Substitutions in a minibinder against a Streptomyces DUF4430 protein

The target is a DUF4430 domain-containing protein from Streptomyces.

Target sequence: MSGKTNYHIPSWWNGTSYKDGPGGTMKVKVEKSGKIAVEVSGSVEASTNAIIAKAKATFGLKVTAEVGITVGHEYSRDIPEKKYGHLQYGTWGYKVNWTKYATSGDGCGKVKRGSGTAKLPTKEVGWRFWTTNT

Starting binder sequence: DNHDKEYIHIKIYSPSESELRAMIIETKEEIKTLKKTIRKTKRELRRAIKNGDSKKEIQRLQNILADLKNELKHDRIQLKDYKIQLREAIRAAQ

In silico complex, binder last:
Amino acid sequence: MSGKTNYHIPSWWNGTSYKDGPGGTMKVKVEKSGKIAVEVSGSVEASTNAIIAKAKATFGLKVTAEVGITVGHEYSRDIPEKKYGHLQYGTWGYKVNWTKYATSGDGCGKVKRGSGTAKLPTKEVGWRFWTTNT
Amino acid sequence: DNHDKEYIHIKIYSPSESELRAMIIETKEEIKTLKKTIRKTKRELRRAIKNGDSKKEIQRLQNILADLKNELKHDRIQLKDYKIQLREAIRAAQ
């Protein structure tokens, strides 16, 4: 079962993303509510509902079209010496590659229409921490 | 004659070998620091209970600890998946 990766999809708005340091302790709280929805990008349009349905059917992923983010979820992390800490709220979702095909009217072949990626949320939300040198 | 019927095929996203190597290093470092933070938070929680801190403060620390453990769970899953993907990428290059 290769290629299966749990992917943290960030909330992108102010009040859910923080940077601090160097060193010390970060203490943060979700300060602004919002929603994280499926993101689809690619060379052609693709149905969000079709991608969600296929992800569930093919891999059993517990994905949803969107997840709500509420105010007040607190978190704290120590920042290593000489590093800057980052805390980003989001959903532990999935990133997938998709390809859109059409079959000929008689069903004898298929034609690639386009491809892209999608970021699929789940109901599992939380903070992700990482460090940088600057 | 029937019209073309469109359908979607999906694969889980697969990073390149060089991306996988970098992701594995980063994830290992995150797990190391996360374990240290969990130990520190457990000590803070034990101290708060011993000192008779408010129920609100104790609950705050418990929630933080739960979130830390959840992040560790996801990091371990990601590390395992990245290692599997790297092994497969190396085999495919042979």

However plausible they look, the structures and binding effects described here are computed predictions, not measurements.

Trial 1. We make four substitutions in the starting binder: Tyr7 to Arg in its strand, Tyr13 to Ala in the following loop, and Thr33 to Ser and Leu34 to Phe in its first helix. The tyrosines pair backbones with target Tyr101 and Lys95, respectively, and both helix residues touch target Arg77. Predicted affinity falls, so the start remains our incumbent, the best design so far. The variant cannot be placed reliably on the target, and we cannot single out a cause.

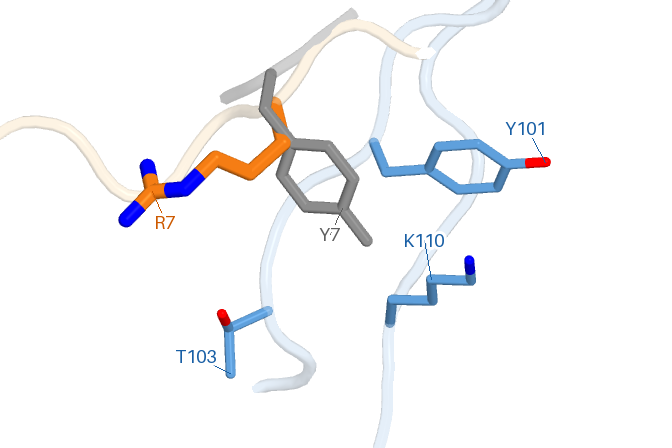
Binder Tyr7 to Arg, with the old side chain gray, the new one orange, and target Tyr101, Thr103 and Lys110 blue. Each close-up shows one of several predicted models, with close polar atoms joined by dashes; the text counts only contacts that most of the models share.

Trial 2. Next come Glu6 to Trp in the strand, Leu34 to Lys and Thr37 to Asp in the first helix, and Asn70 to Tyr in the second. Glu6 forms salt bridges with target Lys100 and Arg113; Leu34 rests on target Arg77, Thr37 grazes it, and Asn70 has no steady partner. This is a poorer predicted binder, again without a trustworthy placement. Removing an acid and adding a lysine near positive target residues may both contribute.

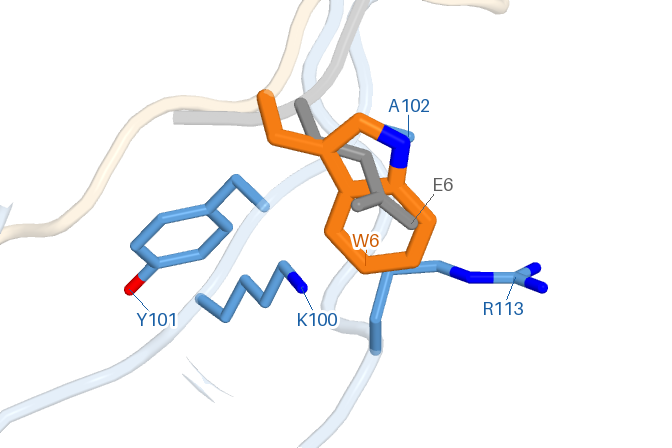
Binder Glu6 to Trp, with target Lys100, Ala102 and Arg113.

Trial 3. Now we change Asn70 to Lys alone, at that unengaged position in the second helix. Predicted affinity rises, and this becomes the incumbent. Lys70 lies against target Trp92 and hydrogen-bonds to the backbone of target Val125, while binder Leu68 and Glu71 gain packing against target Arg77 and Arg128, respectively. The longer side chain probably spans a gap that asparagine cannot.

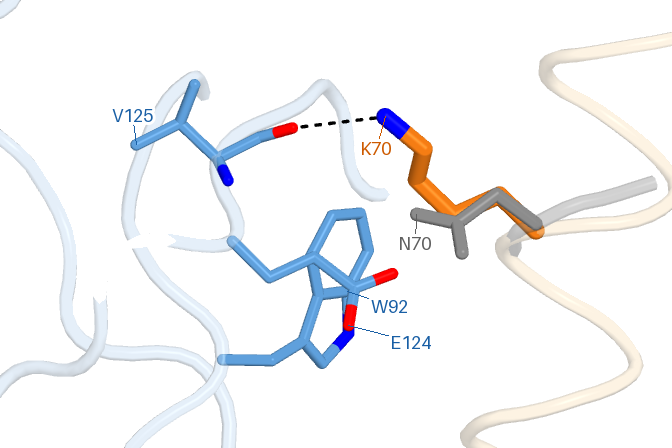
Binder Asn70 to Lys, with target Trp92, Glu124 and Val125.

Trial 4. We combine Glu6 to Asp, Ile12 to Phe, Tyr13 to His and Asp67 to Glu. Along the strand and loop, Glu6 bridges to target Lys100, Ile12 touches target Phe59 and Tyr13 pairs with target Lys95; in the second helix, Asp67 meets target His73 and Tyr75. Predicted affinity is about unchanged, and the incumbent stays. Phe12 reaches further, including to target Leu61 and Tyr94, but Asp6 loses the salt bridge and His13 the backbone pairing. Gains and losses may cancel.

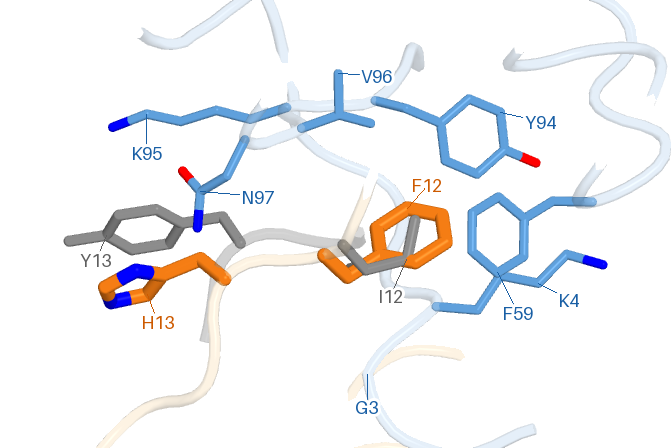
Binder Ile12 to Phe and Tyr13 to His, with target Phe59, Tyr94 and Lys95.

Trial 5. Ile10 to Met alters a strand residue nestled among target Ile51, Lys54, Ala55, Phe59 and Val96. By the score, the variant is inferior. Methionine keeps those neighbors, although some second-helix packing disappears. A plausible reading is that beta-branched isoleucine holds the strand in shape better than flexible methionine.

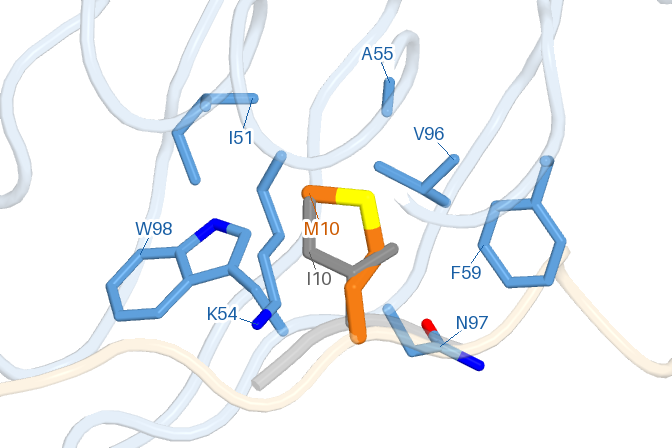
Binder Ile10 to Met, with target Ile51, Lys54, Ala55, Phe59 and Val96.

Trial 6. Here we try Glu6 to Asp, Tyr7 to Gln and Lys11 to Tyr in the strand, with His74 to Tyr in the second helix. The strand residues engage target Lys100, Tyr101 and Asn97, respectively, and His74 touches target Trp92 and Glu124. Predicted affinity falls sharply. No dependable complex emerges, so contacts cannot tell us which substitution is responsible.

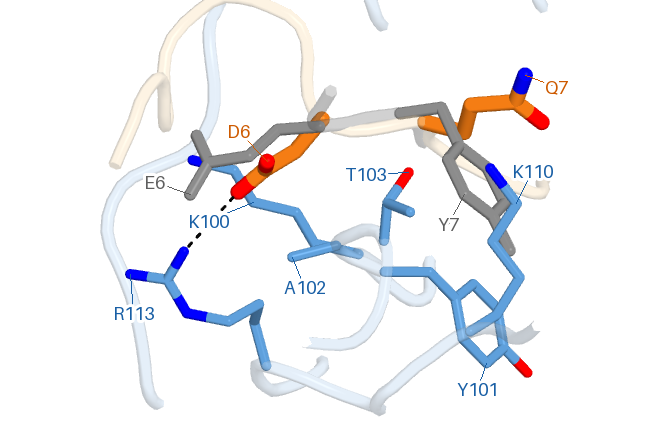
Binder Glu6 to Asp and Tyr7 to Gln, with target Lys100, Tyr101 and Lys110.

Trial 7. The substitutions are Ile8 to Leu and His9 to Gln in the strand, Glu19 to Thr in the first helix, and Leu68 to Trp in the second. Ile8 touches target Trp98 and Lys100, His9 target Thr99 and Tyr101, and Leu68 target Tyr75 and Arg77; Glu19 has no regular partner. The result is a poorer predicted binder. Gln9 keeps its contacts and Trp68 bonds to the backbone of target Ser76, but Leu8 trades target Trp98 for Ala50 and Ile51, and binder Ile10 leaves target Phe59. The strand may be seated less well.

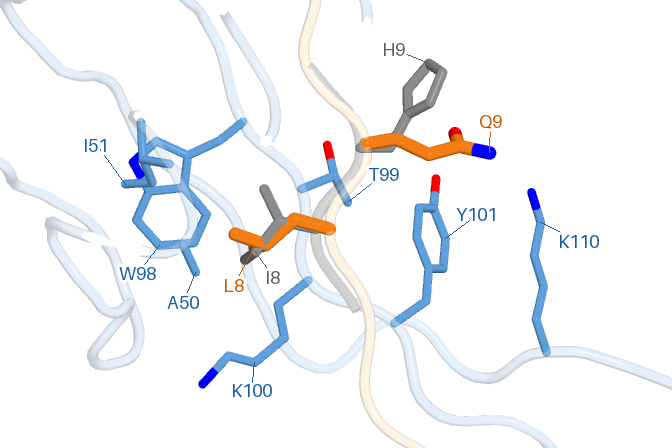
Binder Ile8 to Leu and His9 to Gln, with target Ile51, Trp98, Lys100 and Tyr101.

Trial 8. Asp75 to Pro changes a second-helix residue with no lasting target contact. Predicted affinity falls. Proline finds no partner either, and binder Lys70 loses its hold on target Trp92 and Val125. Lacking a backbone amide hydrogen, proline probably distorts the helix that presents that lysine.

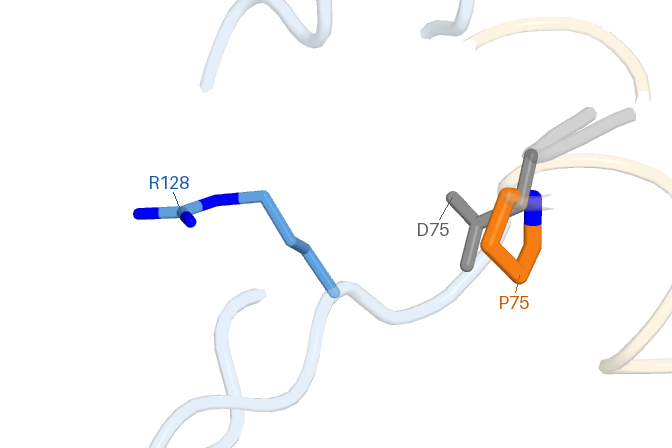
Binder Asp75 to Pro, with target Arg128.

Trial 9. Further along that helix, Tyr82 to Leu replaces a ring that only brushes target Thr5. This design is inferior by the score. Leu82 makes no steady contact, and binder Glu71 loses its packing against target Arg128. These small differences do not clearly explain the result.

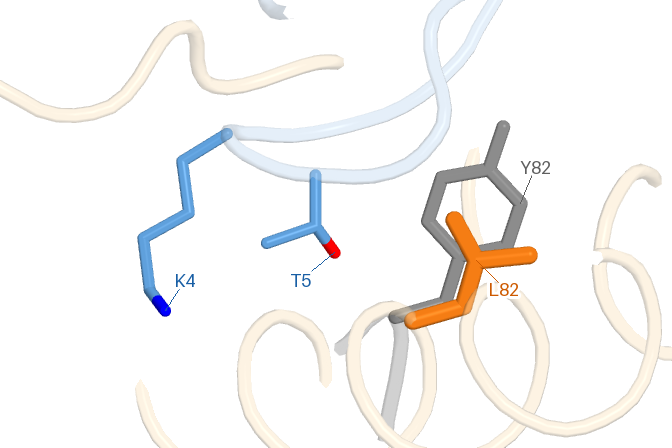
Binder Tyr82 to Leu, with target Lys4 and Thr5.

Trial 10. Gln78 to Asn shortens a second-helix side chain that just skims the target's Tyr7. Predicted affinity rises sharply, giving a new incumbent with both Lys70 and Asn78. The asparagine sits against target Thr5 and hydrogen-bonds to the backbone of target Asn6, while binder Asp81 gains bonds to the backbone of target Gly3 and Lys4. The shorter amide seems to let the helix settle against the target's N-terminal loop.

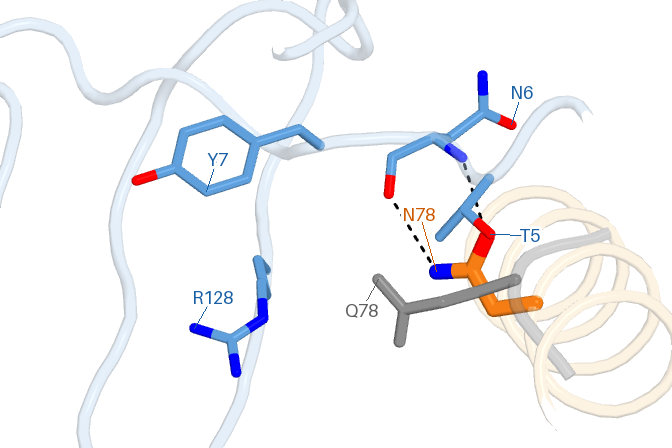
Binder Gln78 to Asn, with target Thr5, Asn6 and Tyr7.

Trial 11. Back on the strand, Glu6 to Leu replaces the acid that pairs with target Lys100. We get a far poorer predicted binder. Leucine fits against target Lys100 and Ala102 but cannot form a salt bridge. Negative charge probably matters beside this basic patch, which would also fit aspartate being tolerated within trial 4.

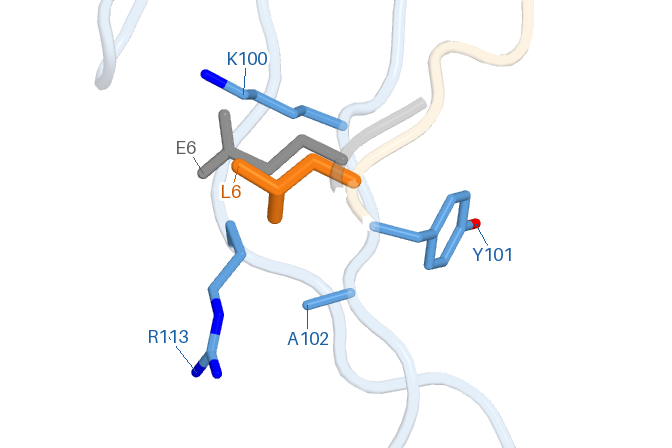
Binder Glu6 to Leu, with target Lys100, Ala102 and Arg113.

Trial 12. Asn78 to Tyr revisits the helix residue that meets target Thr5 and the backbone of target Asn6. By the score, it is far inferior. Tyrosine contacts target Asn6 and Trp92 but gives up Thr5 and the backbone bond, and binder Lys73 loses a salt bridge to target Glu124. The ring is likely too bulky for the close approach that asparagine allows.

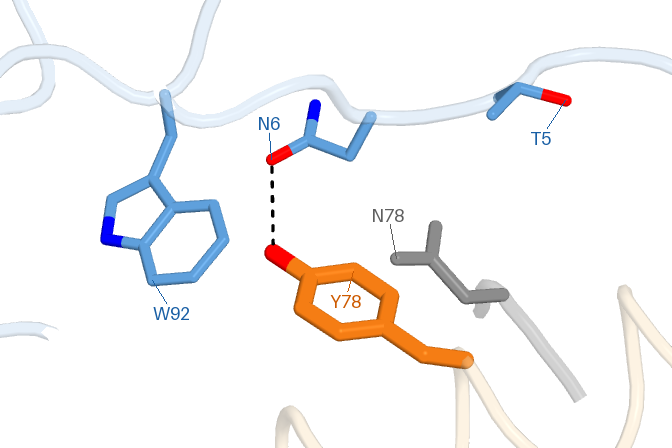
Binder Asn78 to Tyr, with target Thr5, Asn6 and Trp92.

Trial 13. Just beyond the strand, Tyr13 to Leu changes a residue that lies along target Lys95 and pairs with its backbone. Predicted affinity falls steeply. Leucine loses both interactions and touches target Asn97 instead. A flat ring may suit this spot, since histidine lost the same contacts in trial 4 without a net penalty, though other substitutions there could have compensated.

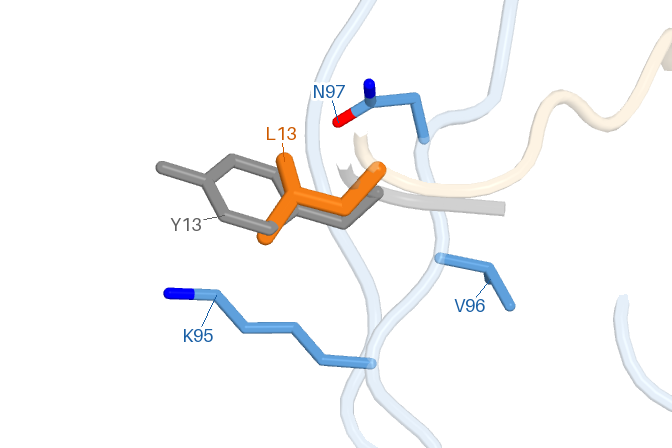
Binder Tyr13 to Leu, with target Lys95, Val96 and Asn97.

Trial 14. We now take Tyr7 to Arg by itself, where the strand tyrosine leans on target Tyr101 and pairs with its backbone. Predicted affinity holds about level, and we keep the incumbent. Arginine preserves both interactions and adds a hydrogen bond to target Thr103, while binder Asp4 and Lys5 lose their links to target Arg113 and Thr103, respectively. This suggests that the loss in trial 1 involved the other substitutions, although the background differs.

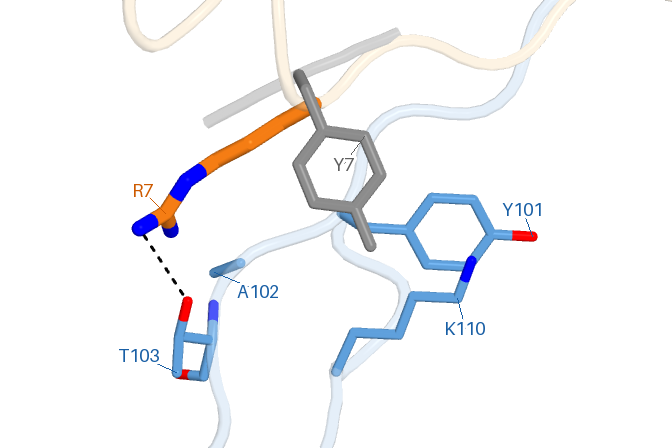
Binder Tyr7 to Arg, with target Tyr101, Thr103 and Lys110.

Trial 15. We combine Ile12 to Phe in the strand with Glu30 to Asn, Asp67 to Ala and Leu68 to Gln in the helices. Ile12 touches target Phe59, Asp67 target His73 and Tyr75, and Leu68 target Tyr75 and Arg77; Glu30 currently has no stable partner. The combination is superior by the score, and all four pass into the incumbent. Phe12 adds target Gly3, Lys4 and Leu61, and Ala67 retains target Tyr75. Asn30 hydrogen-bonds to target Arg77 and Phe129, and Gln68 to the backbone of target Ser76. Fuller packing and new hydrogen bonds may both help, but we cannot divide the credit.

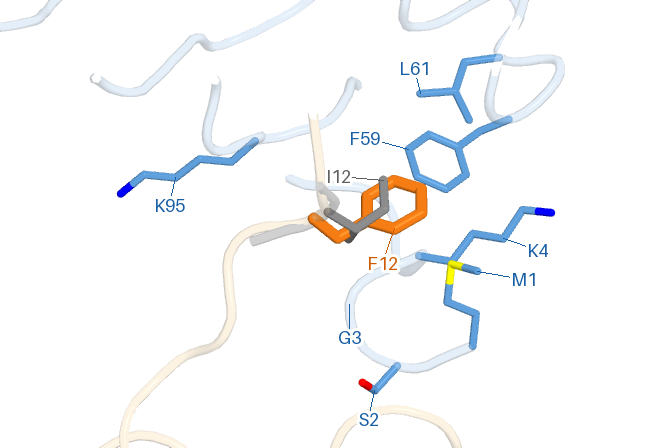
Binder Ile12 to Phe, with target Gly3, Lys4, Phe59 and Leu61.

Trial 16. His9 to Met in the strand comes with Arg60 to Ala, Tyr82 to Asp and Glu88 to Met in the second helix. His9 engages target Thr99 and Tyr101, Arg60 bridges to target Glu74, Tyr82 grazes target Thr5, and Glu88 bonds to target Ser2. The variant is a comparable predicted binder and is not kept. Met9 retains its partners and adds target Lys54, while the three helix positions and binder Asn78 lose contacts. Extra strand packing may offset those losses.

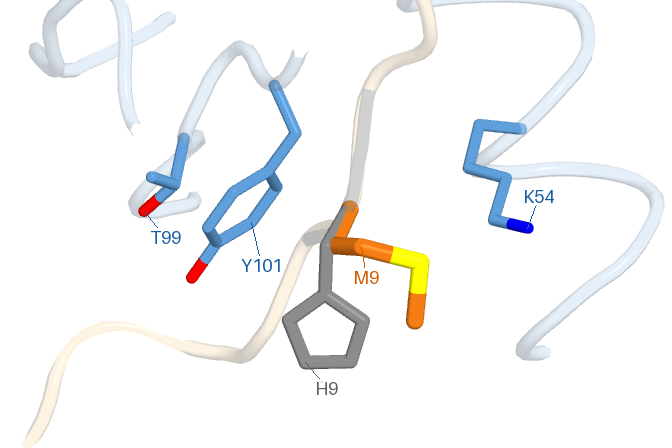
Binder His9 to Met, with target Lys54, Thr99 and Tyr101.

Trial 17. Gln68 to Ile replaces the second-helix amide that rests on target Tyr75 and bonds to the backbone of target Ser76. Predicted affinity falls. Isoleucine keeps the packing but cannot make that bond, and binder Thr37 loses target Arg77 and Asp78. The bond probably helps, though it is no guarantee: Trp68 made it within the poorer combination of trial 7.

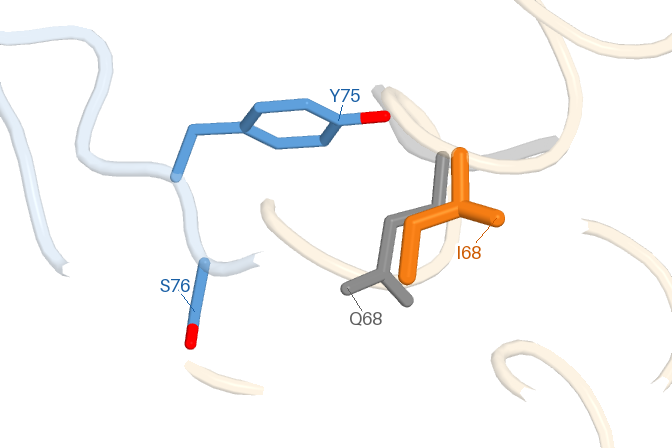
Binder Gln68 to Ile, with target Tyr75 and Ser76.

Trial 18. Next door, Ala67 to Gly removes a methyl group that touches target Tyr75. By the score the two designs are about equal, so alanine stays. Glycine's backbone hydrogen-bonds to that tyrosine, perhaps making up for the lost packing.

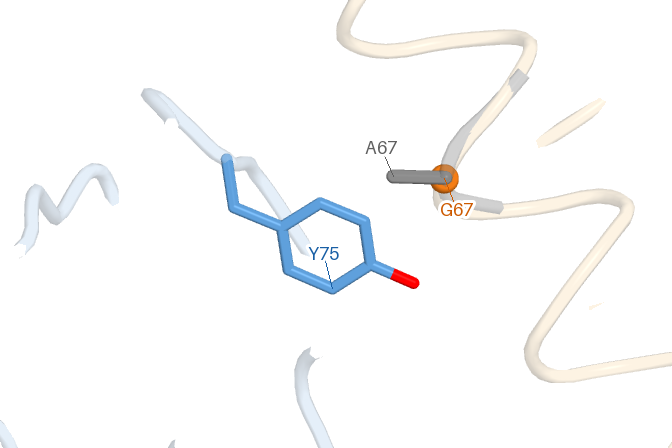
Binder Ala67 to Gly, with target Tyr75.

The best design overall is the incumbent from trial 15, a far better predicted binder than the start, with a confidently modelled interface. It carries Ile12 to Phe, Glu30 to Asn, Asp67 to Ala, Leu68 to Gln, Asn70 to Lys and Gln78 to Asn.

Final binder sequence: DNHDKEYIHIKFYSPSESELRAMIIETKENIKTLKKTIRKTKRELRRAIKNGDSKKEIQRLQNILAAQKKELKHDRINLKDYKIQLREAIRAAQ

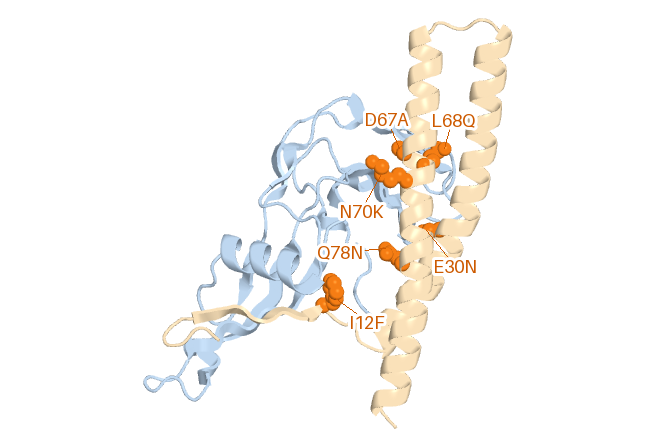
The whole final complex, with the target pale blue, the binder pale orange, and side chains that differ from the start as orange spheres.

So what does this target want? The predictions favor a binder strand that pairs with the target's backbone from Lys95 to Thr103. Along that stretch of the binder, they favor an acid at position 6, isoleucine at 10 and tyrosine at 13, while position 7 accepts tyrosine or arginine. On the second helix, they favor a short amide at 78 against the target's N-terminal loop and a lysine at 70 reaching target Val125. Binder Phe12, Asn30, Ala67 and Gln68 are favored as a group, with separate support for glutamine over isoleucine at 68. By the same predictions, we should avoid leucine at 6, 13 or 82, methionine at 10, a bulky ring at 78, and proline at 75 within the helix.